The target is a HypC/HybG/HupF family hydrogenase formation chaperone from Desulfurococcales.

Target sequence: MCLGYPAEIVEVYKSGTGLKLAKVRMGGLLKEVILGVEDAKVGDYVIVHAGVAISKIEEDELKDILELYEEIERELASK

Starting binder sequence: SEEEKEMRKIMKAIMIFKSNIVKYGKGDPAKARRVIDEFDRQVMEAEEKGELSWEEAKRLIRKSLKEFLNN

In silico complex, binder last:
Amino acid sequence: MCLGYPAEIVEVYKSGTGLKLAKVRMGGLLKEVILGVEDAKVGDYVIVHAGVAISKIEEDELKDILELYEEIERELASK
Amino acid sequence: SEEEKEMRKIMKAIMIFKSNIVKYGKGDPAKARRVIDEFDRQVMEAEEKGELSWEEAKRLIRKSLKEFLNN
Repeated sequence: MCLGYPAEIVEVYKSGTGLKLAKVRMGGLLKEVILGVEDAKVGDYVIVHAGVAISKIEEDELKDILELYEEIERELASK
Repeated sequence: SEEEKEMRKIMKAIMIFKSNIVKYGKGDPAKARRVIDEFDRQVMEAEEKGELSWEEAKRLIRKSLKEFLNN
């Protein structure tokens, strides 16, 4: 089962070992994730699974994806 | 291609939907699993019929949310 949450990149940096990392805003919280995608930069949106950004949400997908995510969260959180 | 772009968008939406069912279904994981399994069956059926589009994916997600929230 492939799972994932949308997140906004707010900061990109490298670890002491050269690993690409990002601070992301996910569900109103800041988390550190490993960047598993190339060319991701501040302001980009990604899909995060198990602490890794596994996919970039493209500009032409973003409105649709975020609207649906918000709808899903709204429906489920109301319970 | 545009078909490939649409399918990638659909796959992202499916991942997000399933993640949220798992998150909010922690109190009843058997129910969450049943909803996800039925959703997967419906997606596969739509794909086999050539009917899986962004609009159909949203319809199936909304239907499955309703099933999850109603007993």

All structures and outcomes here are computed predictions, and none has been confirmed by experiment.

## Design 1: A13G

What happens when A13G removes a methyl group from the binder's first helix? Predicted affinity is about the same. Ala13 only grazes the target's Ile65 and Leu68, and glycine does likewise, so the methyl group probably contributes little. The starting design remains the incumbent, the best so far.

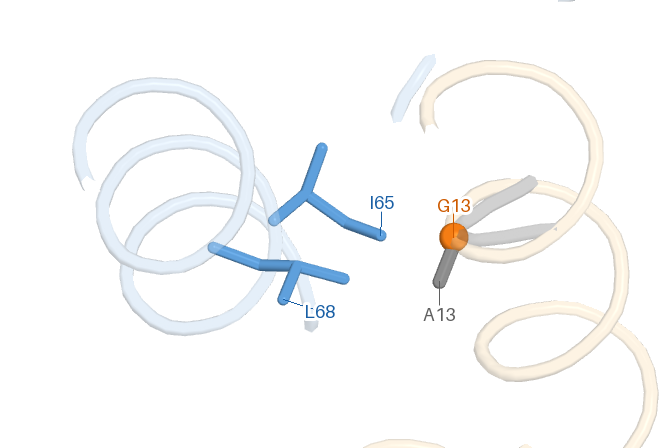
A13G beside target Ile65 and Leu68, with the old side chain in gray, the new one in orange and target residues in blue. The close-ups each come from a single predicted structure, whose polar contacts are dashed; a bond that most other predictions lack is treated as absent in the text.

## Design 2: K18H

How does the binder fare with K18H, also in helix 1? It comes out ahead in the prediction. Lys18 rests against the target's Met1; histidine keeps that contact and adds a hydrogen bond to the backbone of target Cys2. Binder Val22 also settles against Met1. The compact ring may suit this end of the target chain, and K18H is carried forward.

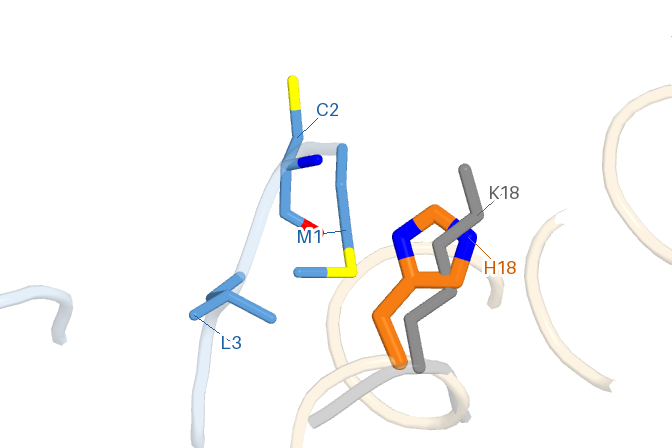
K18H with target Met1, Cys2 and Leu3.

## Design 3: E47K

Does E47K, a charge reversal in the binder's second helix, make a difference? Predicted affinity is higher. Neither side chain touches the target consistently, so the contacts do not explain the gain. A more positive binder might suit this acidic target at long range, but that is conjecture. The incumbent becomes K18H+E47K.

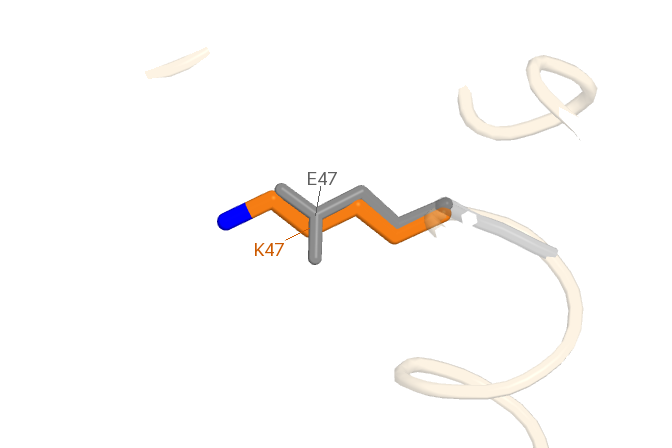
E47K, with no target residue near enough to draw.

## Design 4: N20K

What does N20K do in helix 1? The design falls behind in the prediction and is set aside. Asn20 lies against target Ile72 and Leu76. Lysine keeps these contacts, hydrogen-bonds to target Tyr69 and forms a salt bridge with target Glu73, but binder Lys23 loses its own bridge to that glutamate. The bridge thus merely changes hands, perhaps at the cost of placing a charge among hydrophobic side chains.

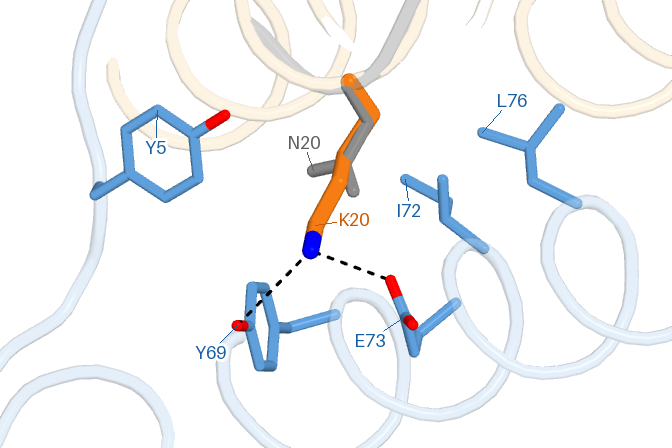
N20K among target Tyr5, Tyr69, Ile72, Glu73 and Leu76.

## Design 5: F17N

What follows when F17N swaps an aromatic ring in helix 1 for a small amide? Predicted affinity is far lower, and the incumbent stays. Phe17 only brushes target Ile72, while Asn17 hydrogen-bonds through its backbone to target Tyr69. Binder Val22 loses its contact with target Met1, and binder Lys23 its bridge to target Glu73. So large a loss from so light a contact suggests that the ring supports the binder's own fold.

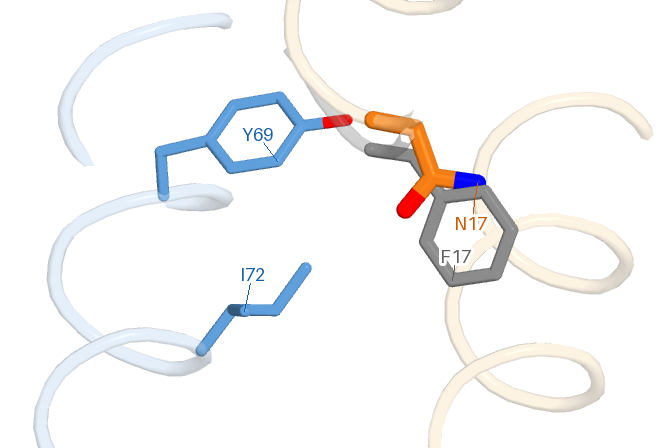
F17N next to target Tyr69 and Ile72.

## Design 6: H18K

What if H18K restores the original lysine, now with Lys47 present? The prediction is essentially unchanged. The histidine's hydrogen bond to target Cys2 disappears, and lysine only skims target Met1, Cys2 and Leu3. The contacts do not explain why histidine helped earlier yet is dispensable here, so its bond deserves limited credit. The incumbent keeps His18.

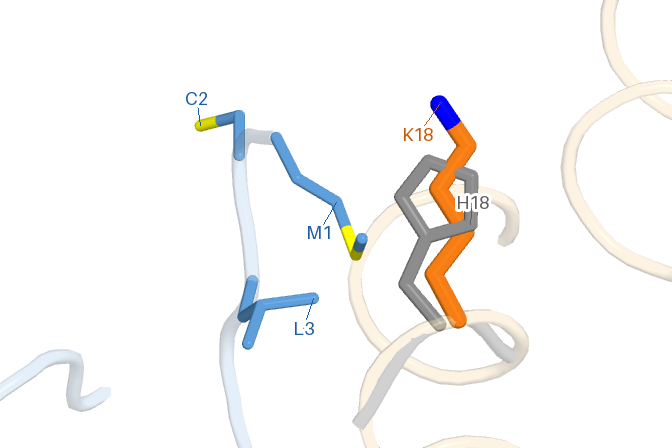
H18K with target Met1, Cys2 and Leu3.

## Design 7: N20L

How does a hydrophobic side chain fare at binder position 20, through N20L? Predicted affinity is higher. Where asparagine touches target Ile72 and Leu76, leucine nestles against Tyr5, Tyr69 and Ile72. Binder Phe17 now presses on target Ile72, and binder Lys23 hydrogen-bonds to target Tyr5. This largely nonpolar patch plausibly prefers a hydrocarbon to an amide or a charge. The incumbent is now K18H+N20L+E47K.

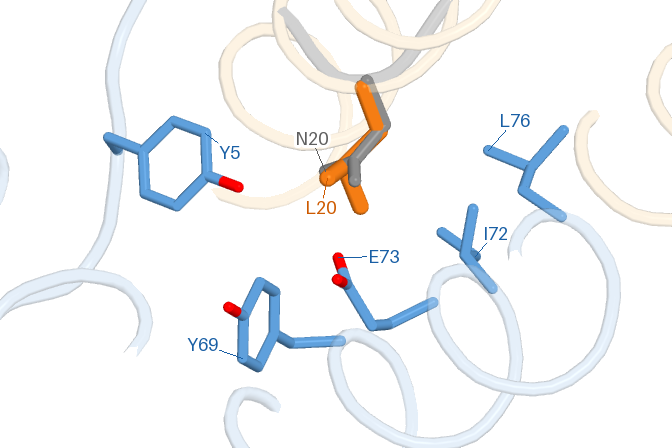
N20L among target Tyr5, Tyr69, Ile72, Glu73 and Leu76.

## Design 8: E38S

Does it matter if E38S removes a negative charge from helix 2? The design comes out level in the prediction and is not kept. Neither glutamate nor serine has a lasting contact with the target here. Making the binder less negative is evidently not enough in itself, which tempers the electrostatic reading of E47K.

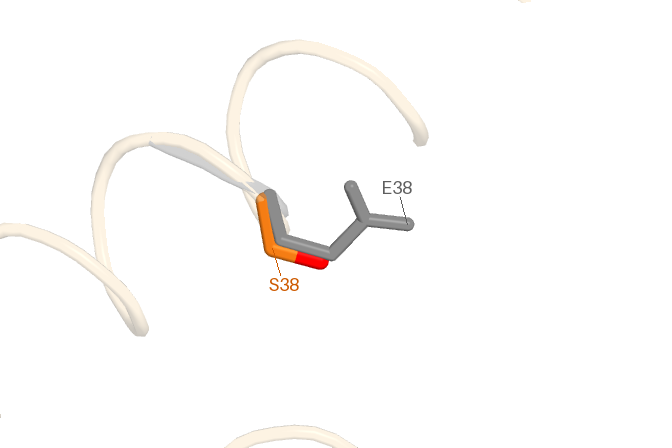
E38S, with no target residue within drawing range.

## Design 9: M15I

What does M15I, an exchange of hydrophobic residues in helix 1, bring? Predicted affinity is lower, so Met15 stays. Methionine lies against target Cys2 and Leu3, and its backbone hydrogen-bonds to that of target Gly4. Isoleucine touches the same residues but lacks the bond, and binder His18 loses its bond to Cys2. Branching close to the backbone may keep the helix from seating properly against this stretch of the target.

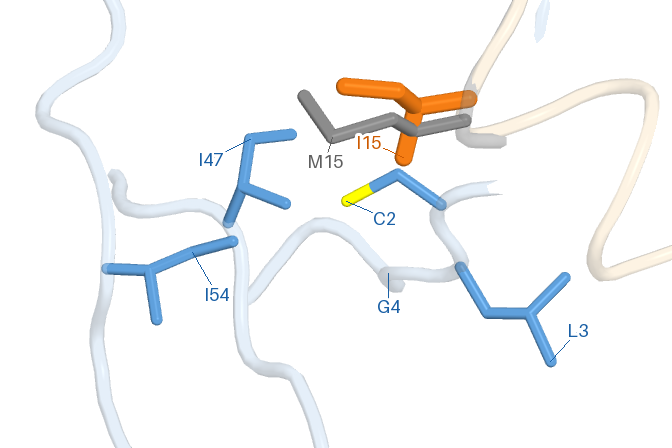
M15I with target Cys2, Leu3, Gly4, Ile47 and Ile54.

## Design 10: Y24F

What happens when Y24F takes a hydroxyl from helix 1? Predicted affinity holds steady, and the incumbent stands. Phenylalanine cannot make the tyrosine's hydrogen bond to target Glu73, but it still covers Glu73, Leu76 and Ala77. Binder Lys23 also loses its salt bridge to Glu73. The ring seems to matter more than these polar links.

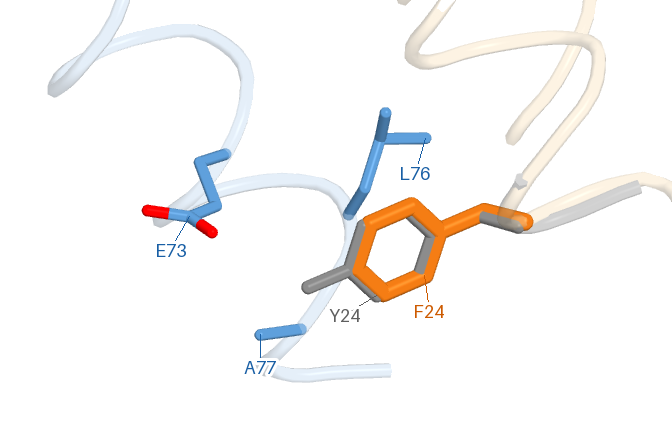
Y24F against target Glu73, Leu76 and Ala77.

## Design 11: K9S

How does the binder respond when K9S shortens a side chain early in helix 1? It ties with the incumbent in the prediction, and Lys9 is retained. Lysine runs along target Glu61 and Ile65 and pairs with Asp64, whereas serine just hydrogen-bonds to Glu61. Binder Lys5 gains a salt bridge with target Asp60, which may compensate on this acidic stretch.

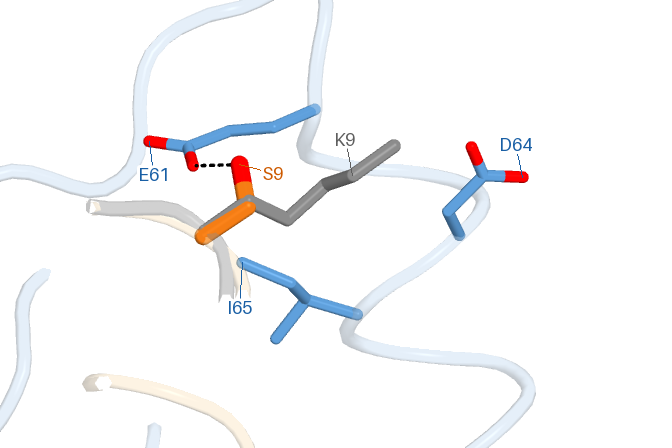
K9S near target Glu61, Asp64 and Ile65.

## Design 12: I36V

What is the effect of I36V, which trims a carbon from helix 2? There is no appreciable change in predicted affinity, and Ile36 remains. Both isoleucine and valine reach the target's Met1, so the smaller hydrophobic side chain appears sufficient for this contact.

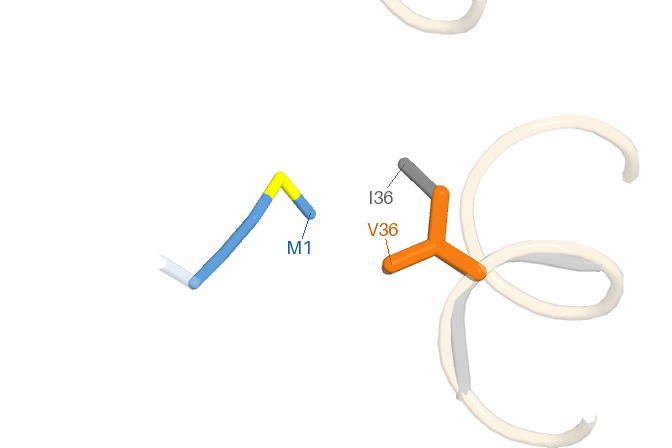
I36V beside target Met1.

## Design 13: L20A

What if L20A cuts the new leucine back to a methyl group? Predicted affinity stays about where it was. Leucine's close fit with target Tyr5, Tyr69 and Ile72 gives way to glancing contacts with Ile72, Glu73 and Leu76. Taken with asparagine and lysine, this suggests that the benefit at binder position 20 owes more to removing a polar group than to adding bulk. The incumbent keeps Leu20.

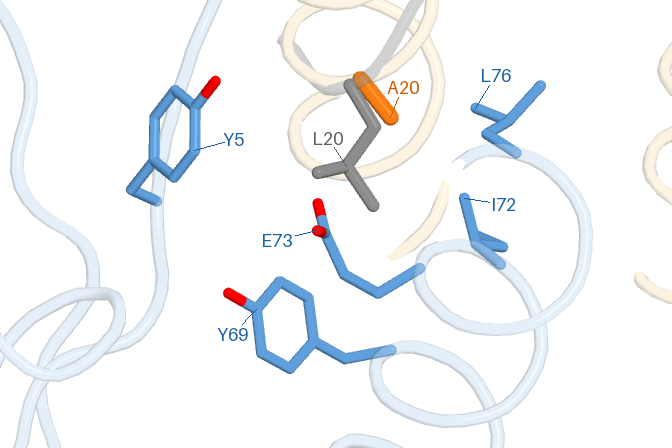
L20A among target Tyr5, Tyr69, Ile72, Glu73 and Leu76.

## Design 14: Y24W

How does the larger ring of Y24W fare? It comes out neither ahead nor behind in the prediction, leaving Tyr24 in place. Tryptophan gives up the tyrosine's contacts with target Glu73 but still lies over Leu76 and Ala77. Covering this nonpolar part of the target helix may be the job that the aromatic residues share.

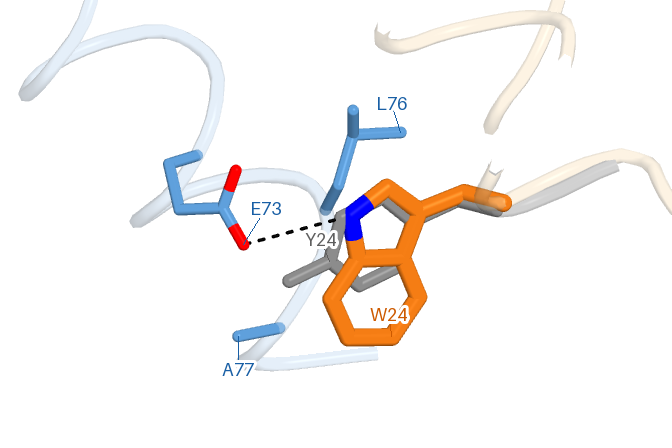
Y24W against target Glu73, Leu76 and Ala77.

## Design 15: M15E

What happens when M15E puts a carboxylate at binder position 15? The design comes out far behind in the prediction and is dropped. Glutamate hydrogen-bonds to target His49 but forfeits the methionine's contacts with Cys2, Leu3 and Gly4. Binder His18 and Val22 also let go of the start of the target chain. A charge probably cannot stand in for nonpolar packing here, and the neighbouring contacts seem to loosen with it.

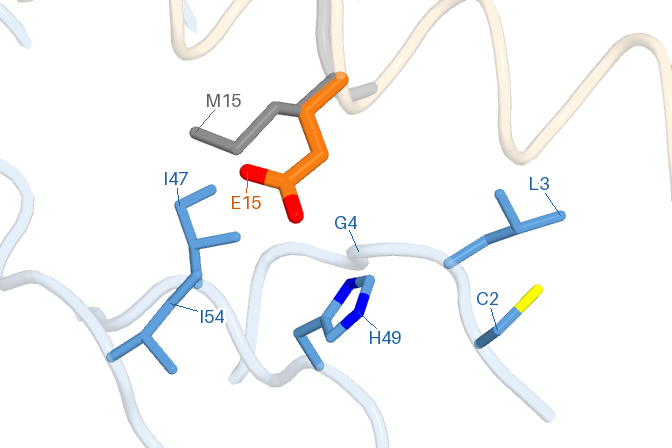
M15E with target Cys2, Leu3, Gly4, Ile47, His49 and Ile54.

## Design 16: L65W

What does L65W do in the binder's third helix? Predicted affinity is much lower, and Leu65 stays. Tryptophan touches target Ile72, Glu75 and Leu76 just as leucine does, and adds a hydrogen bond to the backbone of Ile72. In helix 1, however, binder Ile16, Phe17 and Leu20 lose their packing with target Ile47, Ile72 and Tyr5, respectively. The bulky ring may act as a wedge that shifts the wider interface.

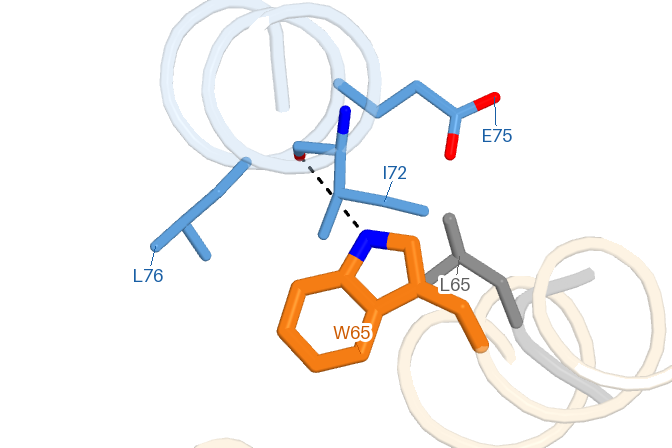
L65W beside target Ile72, Glu75 and Leu76.

## Design 17: Y24I

How does Y24I, with a branched aliphatic side chain, compare with the incumbent? It comes out behind in the prediction and is not adopted. Isoleucine reaches target Leu76 but not Glu73 or Ala77, and binder Lys23 loses its bridge to Glu73. Since Y24F loses that bridge without penalty, the likelier cause is the missing ring, whose broad face extends to Ala77 in every aromatic variant tried.

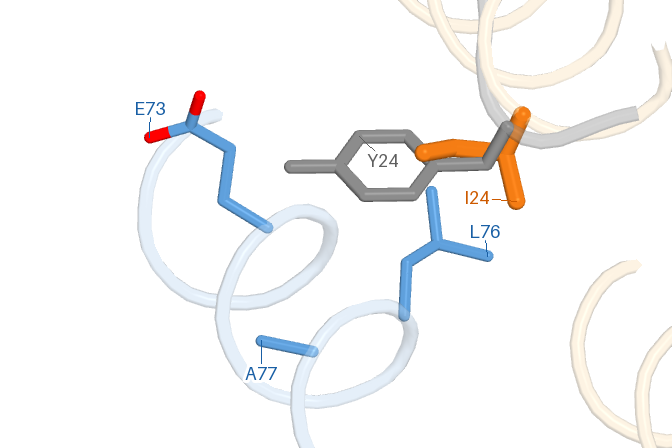
Y24I with target Glu73, Leu76 and Ala77.

## What the target wants

The best design overall is K18H+N20L+E47K. Its predicted affinity is far higher than that of the starting binder, and its interface is modelled with confidence.

Final binder sequence: SEEEKEMRKIMKAIMIFHSLIVKYGKGDPAKARRVIDEFDRQVMEAKEKGELSWEEAKRLIRKSLKEFLNN

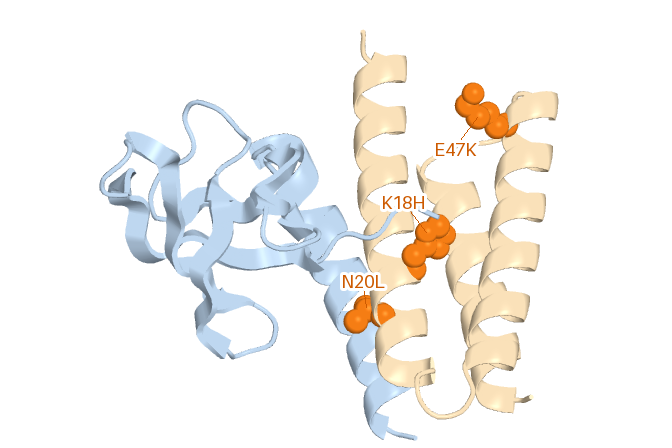
The whole final complex, with the target in pale blue, the binder in pale orange and the side chains that differ from the start as orange spheres.

The predictions favor a largely hydrophobic interface carried by binder helices 1 and 3. In helix 1, they prefer methionine at position 15 against target Cys2 and Leu3, phenylalanine at 17, a nonpolar residue such as leucine or alanine at 20, and an aromatic ring at 24 over target Leu76 and Ala77. In helix 3, they prefer leucine to tryptophan at 65. Binder Lys12, Ile16, Trp54, Ile61, Arg62, Phe68 and Leu69 are among the other contacts, but their preferences are untested.

Binder His18 and Lys47 each raise predicted affinity when introduced, although the first can later be reversed without clear cost and the second has no contact to explain it. Binder positions 9, 13, 36 and 38 tolerate the smaller residues tried.

The predictions disfavor glutamate or a branched isoleucine at binder position 15, lysine at 20, loss of the ring at 17 or 24, and extra bulk at 65. A new hydrogen bond or salt bridge is a poor guide on its own: several designs gain one and still have lower predicted affinity, so preserving the nonpolar fit looks like the safer priority.